The target is an archaeal restriction endonuclease type IV Mrr domain-containing protein.

Target sequence: MSRGSLIELASKYFRQNGYTIEKDAVLEGISGLPRKFDMVIRKGKEQHSVWIKDWKRTVGVNIVINMDKASEDVGFPKPVMISDKFSGHAKAYANRRGITLLSKRQILRMLG

Starting nanobody, numbered sequentially along the chain: EVQLVESGGGLVQAGGSLRLSCVASGIDISNDYLAWYRQPPGNERDWVATIVGSKLFYADSVKGRFTVSRDNAKNTLYLQMNSLEPEDTATYYCWDNDYDIWGQGTLVTVSS

In silico complex, binder last:
Amino acid sequence: MSRGSLIELASKYFRQNGYTIEKDAVLEGISGLPRKFDMVIRKGKEQHSVWIKDWKRTVGVNIVINMDKASEDVGFPKPVMISDKFSGHAKAYANRRGITLLSKRQILRMLG
Amino acid sequence: EVQLVESGGGLVQAGGSLRLSCVASGIDISNDYLAWYRQPPGNERDWVATIVGSKLFYADSVKGRFTVSRDNAKNTLYLQMNSLEPEDTATYYCWDNDYDIWGQGTLVTVSS
């Protein structure tokens, strides 16, 4: 059986953890710019914006910074990024900012 | 590798029209957040327009004059610019938010 797409795996993971999911959210930021998120997940008072990078390349810090800025612009704290691999600089930035980086491997372990 | 290449810039008189193209290679842009920015001489880059999914967004300064569109078959983003004014003079850049990739720009000069 082939693996599902990263968005499908992420959806399963979030639902198992009690989140509801709004896919393909486009919100107007305070800056006036449109901000797009692959998901907005909600559980009780928690709201998190989510970017999903279903690609082979390592996610660098600039992508994480871009998500952080987009999330701040719409007032969503603690964004989440999901991808295969993250650079050391991306992980360091995320740790300082309270951003969750989840790898595909981590999701598979948690599901299985 | 992923690349965006703008074309269609040039010299045009006020009141005229131009259509800019941004051809993508190395990726399928049909579902991406794509934007046009412009950098007037001696100034910072300003947001112009965004297409994401079927949704279109415009800066106030260009609403009603500019139209952003995408041709998925040609993997190309367009900016139709009508009723051009001298203050529209700038280098125009396309940007793919999903990959954080910019083109090298195309110069538009609008003369009085």

Nothing was tested in the laboratory, so all structures and all effects on binding described here are computed predictions.

## Variant 1: F57W

F57W was flagged as lowering predicted affinity. In the binder's CDR2, Phe57 had rested against the target's Val26 and Pro34. Tryptophan kept both contacts and reached the target's Glu28 as well, so the contacts alone did not explain the drop. The larger ring may have fitted this small hydrophobic patch less comfortably. The starting design remained the parent.

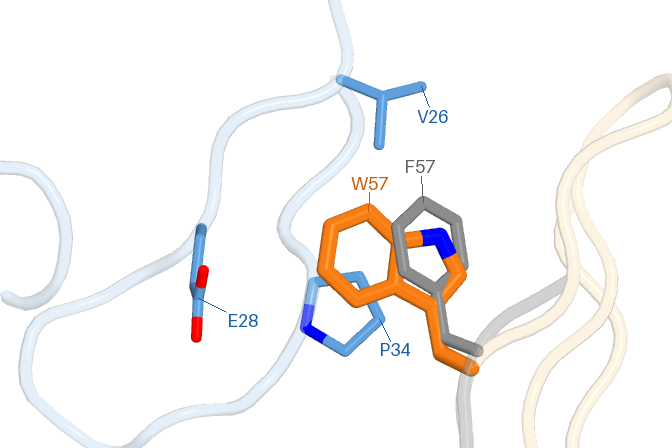
F57W near the target's Val26, Glu28 and Pro34, with the old side chain in gray, the new one in orange and target residues in blue. These views use one predicted model apiece and draw its polar contacts as dashes; the text counts only contacts that most of the models share.

## Variant 2: W95S

For W95S, predicted binding to the target was lower. Trp95, at the base of the binder's CDR3, had only grazed the target's Asn66, yet with serine there the complex could not be modelled reliably. A large aromatic side chain can support neighboring loops, and this one may have helped to hold CDR3 in shape. The substitution was dropped.

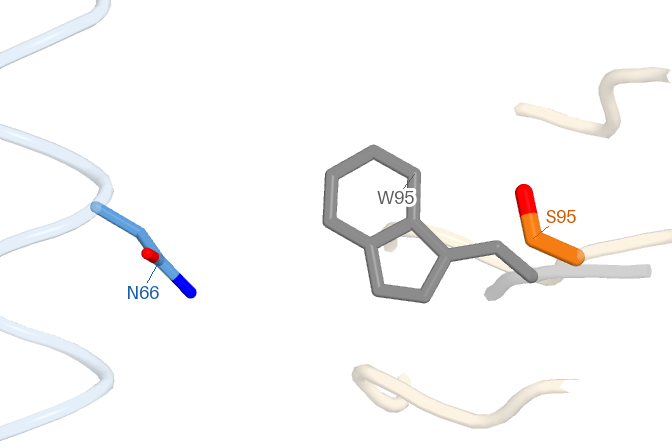
W95S with the target's Asn66.

## Variant 3: N97Q

N97Q came out as a predicted improvement. Asn97 in the binder's CDR3 had made only glancing contact with the target's Trp51 and Lys53, whereas glutamine settled against Trp51. Glutamine carries the same amide on a chain one methylene longer, and that extra reach probably let it lie against the indole ring. This variant became the parent.

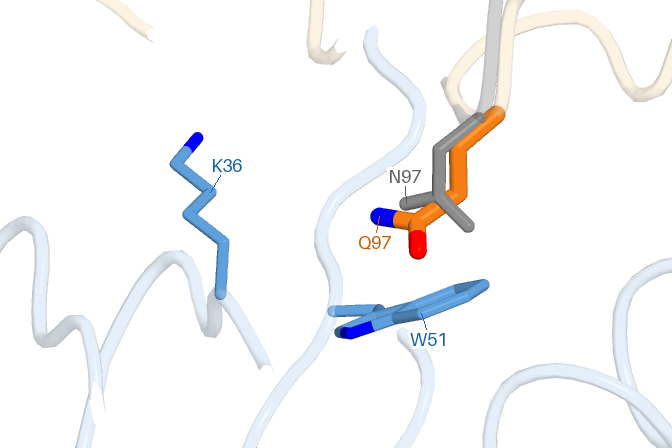
N97Q with the target's Lys36 and Trp51.

## Variant 4: Y33F, F57W and Y99S

After Y33F, F57W and Y99S, the binder was predicted to hold the target far more loosely than the parent did. Tyr33 in CDR1 had packed against the target's Pro34 and Lys36 and formed a hydrogen bond to the Pro34 backbone. Phenylalanine, which lacks the hydroxyl, kept the packing but lost the bond. The binder's Trp57 covered the target's Val26 and Pro34 as Phe57 had. In CDR3, serine gave up Tyr99's contact with the target's Trp55 and made a backbone hydrogen bond to the target's Arg57.

The changes spread further. The binder's Gln97 left the target's Trp51 for hydrogen bonds with Lys36 and Lys53, and the binder's Asp98 gained a salt bridge to Lys36. The binder's Val52 and Asp100 lost their contacts with the target's Lys36 and Asn66, respectively. The new polar contacts evidently did not compensate, but the loss could not be assigned to any one substitution. None was kept.

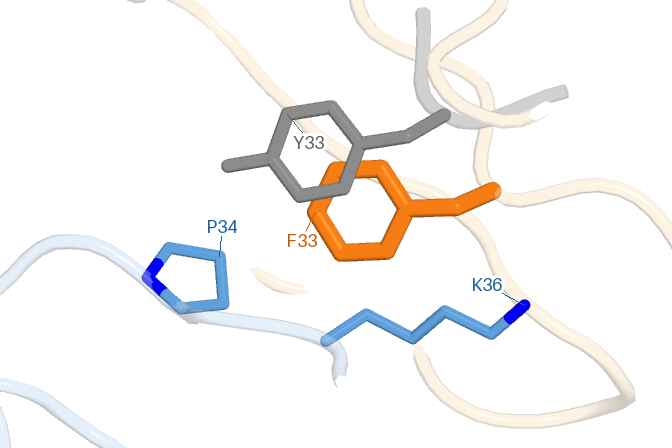
Y33F with the target's Pro34 and Lys36.

## Variant 5: D98R

The D98R variant was predicted to engage the target about as strongly as the parent. Asp98 in the binder's CDR3 had hydrogen-bonded to the target's Lys53 through its backbone, and arginine did the same. A main-chain bond can survive a change of side chain, which may be why reversing the charge was tolerated.

Nearby, the binder's Gln97 gained hydrogen bonds to the target's Lys36 and Lys53. The binder's Tyr99 traded packing on the target's Trp55 for a backbone bond to Arg57, while the binder's Asp100 lost its bond to Asn66. These shifts appeared to balance, and the parent was retained.

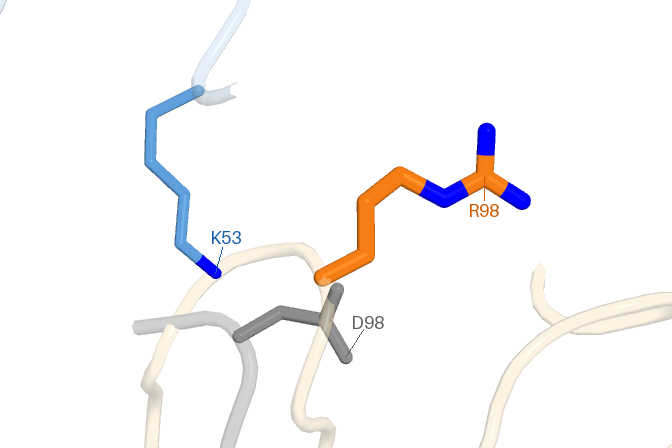
D98R with the target's Lys53.

## Variant 6: Y33T

Y33T registered a large fall in predicted affinity. With threonine, no dependable model of the complex emerged. Threonine has a hydroxyl, but holds it close to the main chain. It probably could neither reach the backbone of the target's Pro34 nor cover Pro34 and Lys36 as the tyrosine ring had. The binder kept Tyr33.

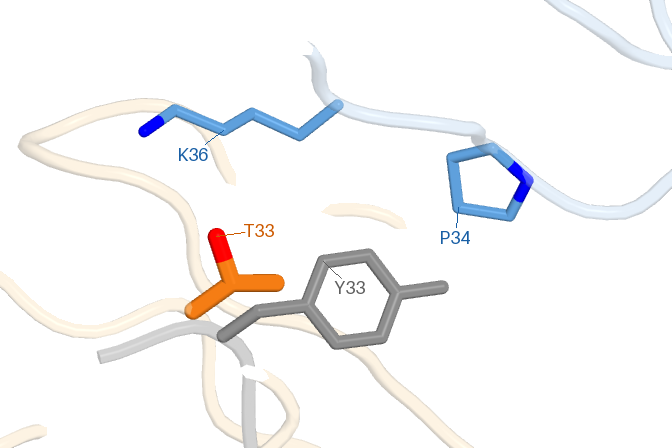
Y33T with the target's Pro34 and Lys36.

## Variant 7: D32N

For D32N, predicted binding held steady. Neither aspartate nor asparagine at this CDR1 position made a consistent contact with the target. Removing the charge while keeping the size therefore seemed to matter little, even directly beside the binder's Tyr33. The substitution was not carried forward.

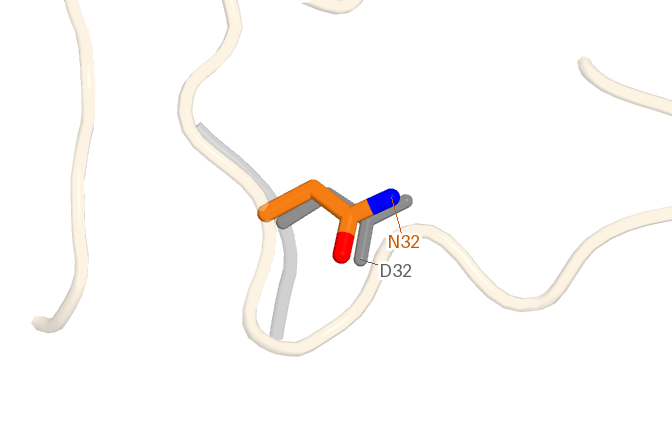
D32N, with no target residue close enough to be drawn.

## Variant 8: W95S

W95S, now made in the parent carrying Gln97, amounted to a large predicted setback. Once more the binder's Trp95 had only brushed the target's Asn66, and once more serine left the binding arrangement uncertain. Such a light contact could hardly explain the effect, so the repeat strengthened the inference that the tryptophan had a structural role. It stayed in place.

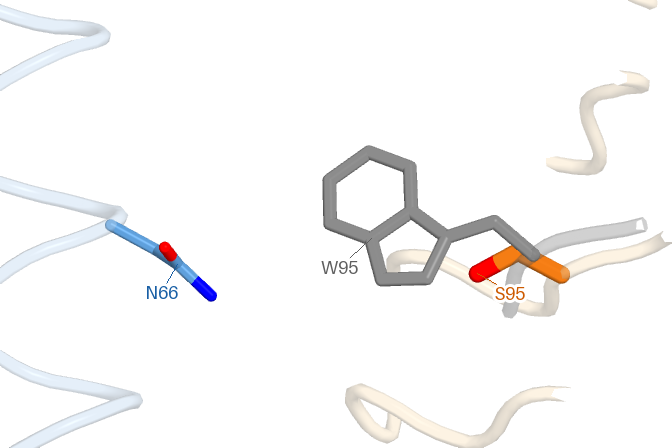
W95S with the target's Asn66.

## Variant 9: V52Q, K55F and D98W

With V52Q, K55F and D98W, the binder's predicted hold on the target was much weaker than the parent's. In the binder's CDR2, Val52 had packed against the target's Lys36, and Lys55 had skimmed Val26. In CDR3, Asp98 had made its backbone bond to the target's Lys53.

The variant could not be placed on the target with confidence, so its new contacts were unknown. A polar glutamine may have been a poor replacement for a compact hydrophobic residue, or the added aromatic rings may have crowded the interface. These possibilities could not be separated, and all three substitutions were discarded.

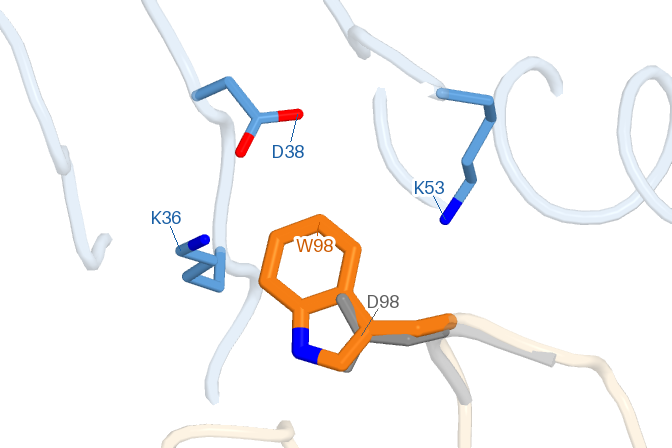
D98W, with the variant laid onto the earlier design's pose, near the target's Lys36, Asp38 and Lys53.

## Variant 10: Y33V

The Y33V variant was predicted to bind far less strongly than the parent. Like threonine, valine gave no trustworthy placement on the target. The two are similar in shape, one polar and one hydrophobic, so neither property was enough in a short side chain. The target's Pro34 and Lys36 seemed to call for tyrosine's reach and flat ring, and the parent was unchanged.

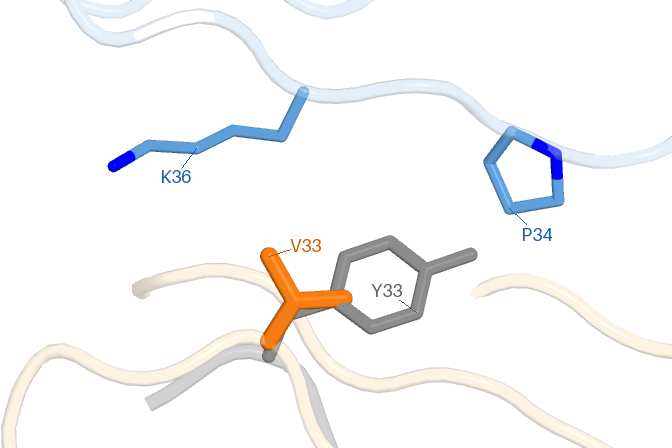
Y33V with the target's Pro34 and Lys36.

## Variant 11: G53S

G53S moved predicted affinity up. Gly53 in the binder's CDR2 had no lasting contact with the target, while serine lightly touched the target's Val26 and Lys36. Meanwhile, the binder's Tyr33 stopped packing against Lys36. These modest changes did not clearly account for the gain, though serine may have filled a small gap or steadied the loop, being less flexible than glycine. This variant, with Ser53 and Gln97, became the parent.

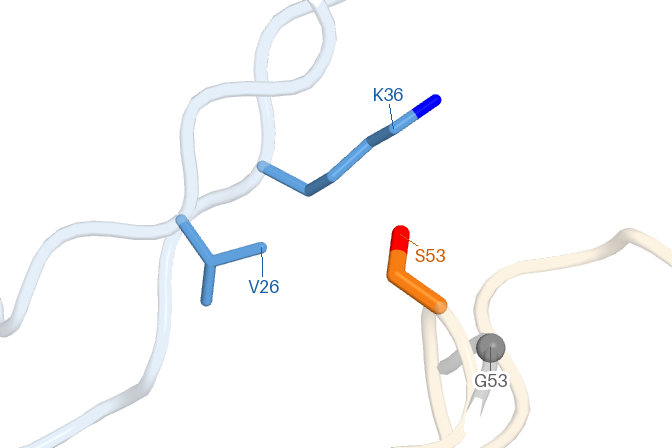
G53S with the target's Val26 and Lys36.

## Variant 12: Y33E, S53E and D98V

For Y33E, S53E and D98V together, predicted binding was much lower, and the model found no convincing complex. Glutamate removed the binder's Tyr33 ring from the target's Pro34, and another glutamate replaced the small Ser53 beside the target's Val26 and Lys36. In this parent, the binder's Asp98 had formed salt bridges with the target's Arg3 and Lys53 in addition to its backbone bond, and valine could not make such charge pairs.

The earlier single substitutions made the loss of Tyr33 a plausible cause, although its share was not isolated. The parent was kept.

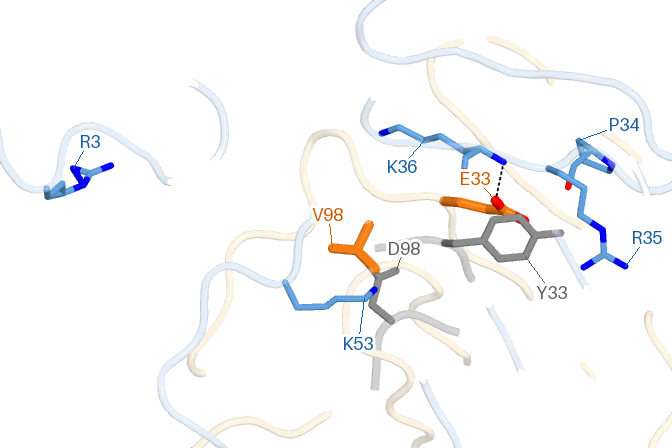
Y33E and D98V with the target's Arg3, Pro34, Arg35, Lys36 and Lys53.

## Variant 13: N31D, S53G and Q97E

Taken together, N31D, S53G and Q97E were a predicted improvement. In the binder's CDR1, Asn31 had grazed the target's Arg3, and aspartate grazed Lys36 instead. Restoring the binder's Gly53 removed serine's light contacts, and the neighboring Val52 gained packing against the target's Val26. In CDR3, Glu97 lay against the target's Trp51 just as glutamine had.

The variant added negative charge facing a surface that included the target's Arg35, Lys36 and Lys53, so electrostatic attraction may have helped. This comparison alone could not apportion the credit. All three substitutions were carried into the new parent.

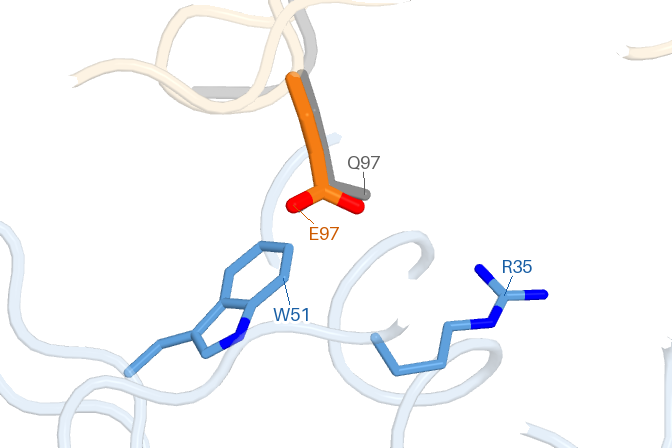
Q97E with the target's Arg35 and Trp51.

## Variant 14: Y33W, E97Q and Y99D

After Y33W, E97Q and Y99D, the modelled grip on the target was far looser than the parent's. The binder's Tyr33 had engaged the target's Pro34 and Lys36, its Glu97 had rested on Trp51, and its Tyr99 on Trp55. The variant's own contacts could not be read because its placement was unreliable.

Tryptophan offered a bulkier ring without tyrosine's hydroxyl, glutamine removed a charge, and aspartate removed an aromatic surface. Any of these could have contributed, and none was adopted.

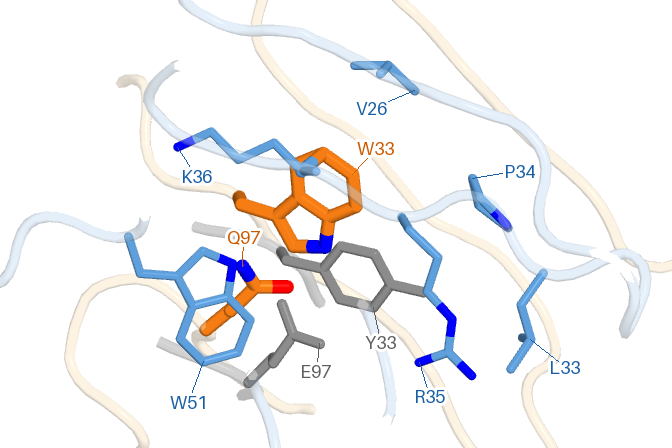
Y33W and E97Q with the target's Val26, Leu33, Pro34, Arg35, Lys36 and Trp51.

## Variant 15: E97Q

The E97Q variant was predicted to engage the target far less strongly than the parent. Both side chains packed against the target's Trp51, so the contacts did not explain the difference. Glutamate and glutamine are almost the same size, which pointed to charge, perhaps acting on the target's nearby basic residues.

This single reversal showed that the binder's Glu97 mattered in this background and suggested that it had contributed to the gain in variant 13. Glutamate was retained.

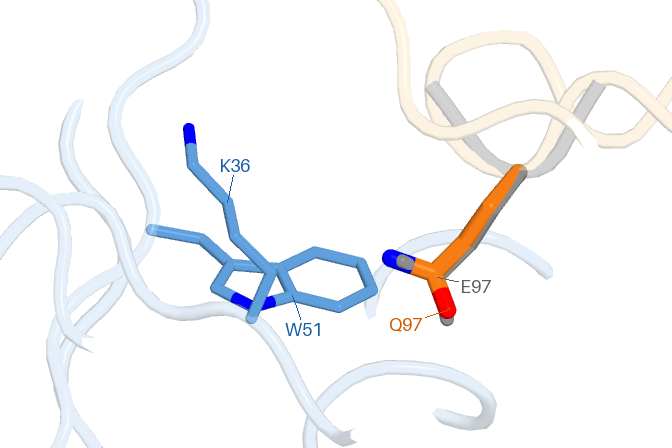
E97Q with the target's Lys36 and Trp51.

## Variant 16: D100A

D100A left predicted affinity essentially flat. Asp100 in the binder's CDR3 had hydrogen-bonded to Asn66 on a target helix, while alanine packed against Asn62 of that helix. The binder's Trp95 gained packing on Asn66, and its Glu97 gained a backbone bond to Asn66 and a salt bridge to the target's Arg35. The binder's Val52 lost contact with Val26. The new interactions may have offset the lost ones, and the parent was kept.

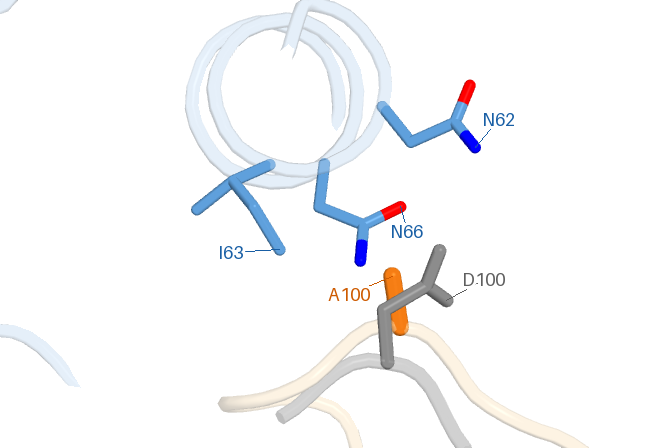
D100A with the target's Asn62, Ile63 and Asn66.

## The final design

The best design overall was variant 13, which differed from the start by N31D and N97E, with position 53 back at glycine. It was predicted to bind far better than the starting nanobody, and its interface was modelled with confidence.

Final sequence: EVQLVESGGGLVQAGGSLRLSCVASGIDISDDYLAWYRQPPGNERDWVATIVGSKLFYADSVKGRFTVSRDNAKNTLYLQMNSLEPEDTATYYCWDEDYDIWGQGTLVTVSS

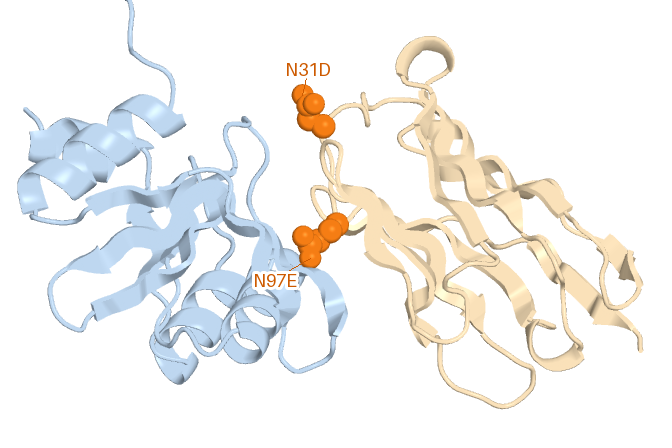
The whole final complex, with the target in pale blue, the binder in pale orange and the side chains that differ from the start as orange spheres.

## What the predictions favored

The predictions favored aromatic and compact side chains around the target's Val26, Leu33, Pro34 and Lys36. The binder's Tyr33 was central, supplying both ring packing and a hydrogen bond to the Pro34 backbone. The binder's Trp47, Thr50, Val52 and Phe57 completed this patch, though the first two were never varied.

In CDR3, they favored glutamate at position 97, long enough to lie against the target's Trp51 and negatively charged near basic residues. The binder's Tyr99 covered the target's Trp55 but was replaced only in combinations. Position 98 bonded to the target's Lys53 through its backbone and tolerated arginine, while position 100 accepted alanine.

The changes to avoid were replacing the binder's Tyr33, shrinking Trp95 to serine, enlarging Phe57 to tryptophan and neutralizing Glu97.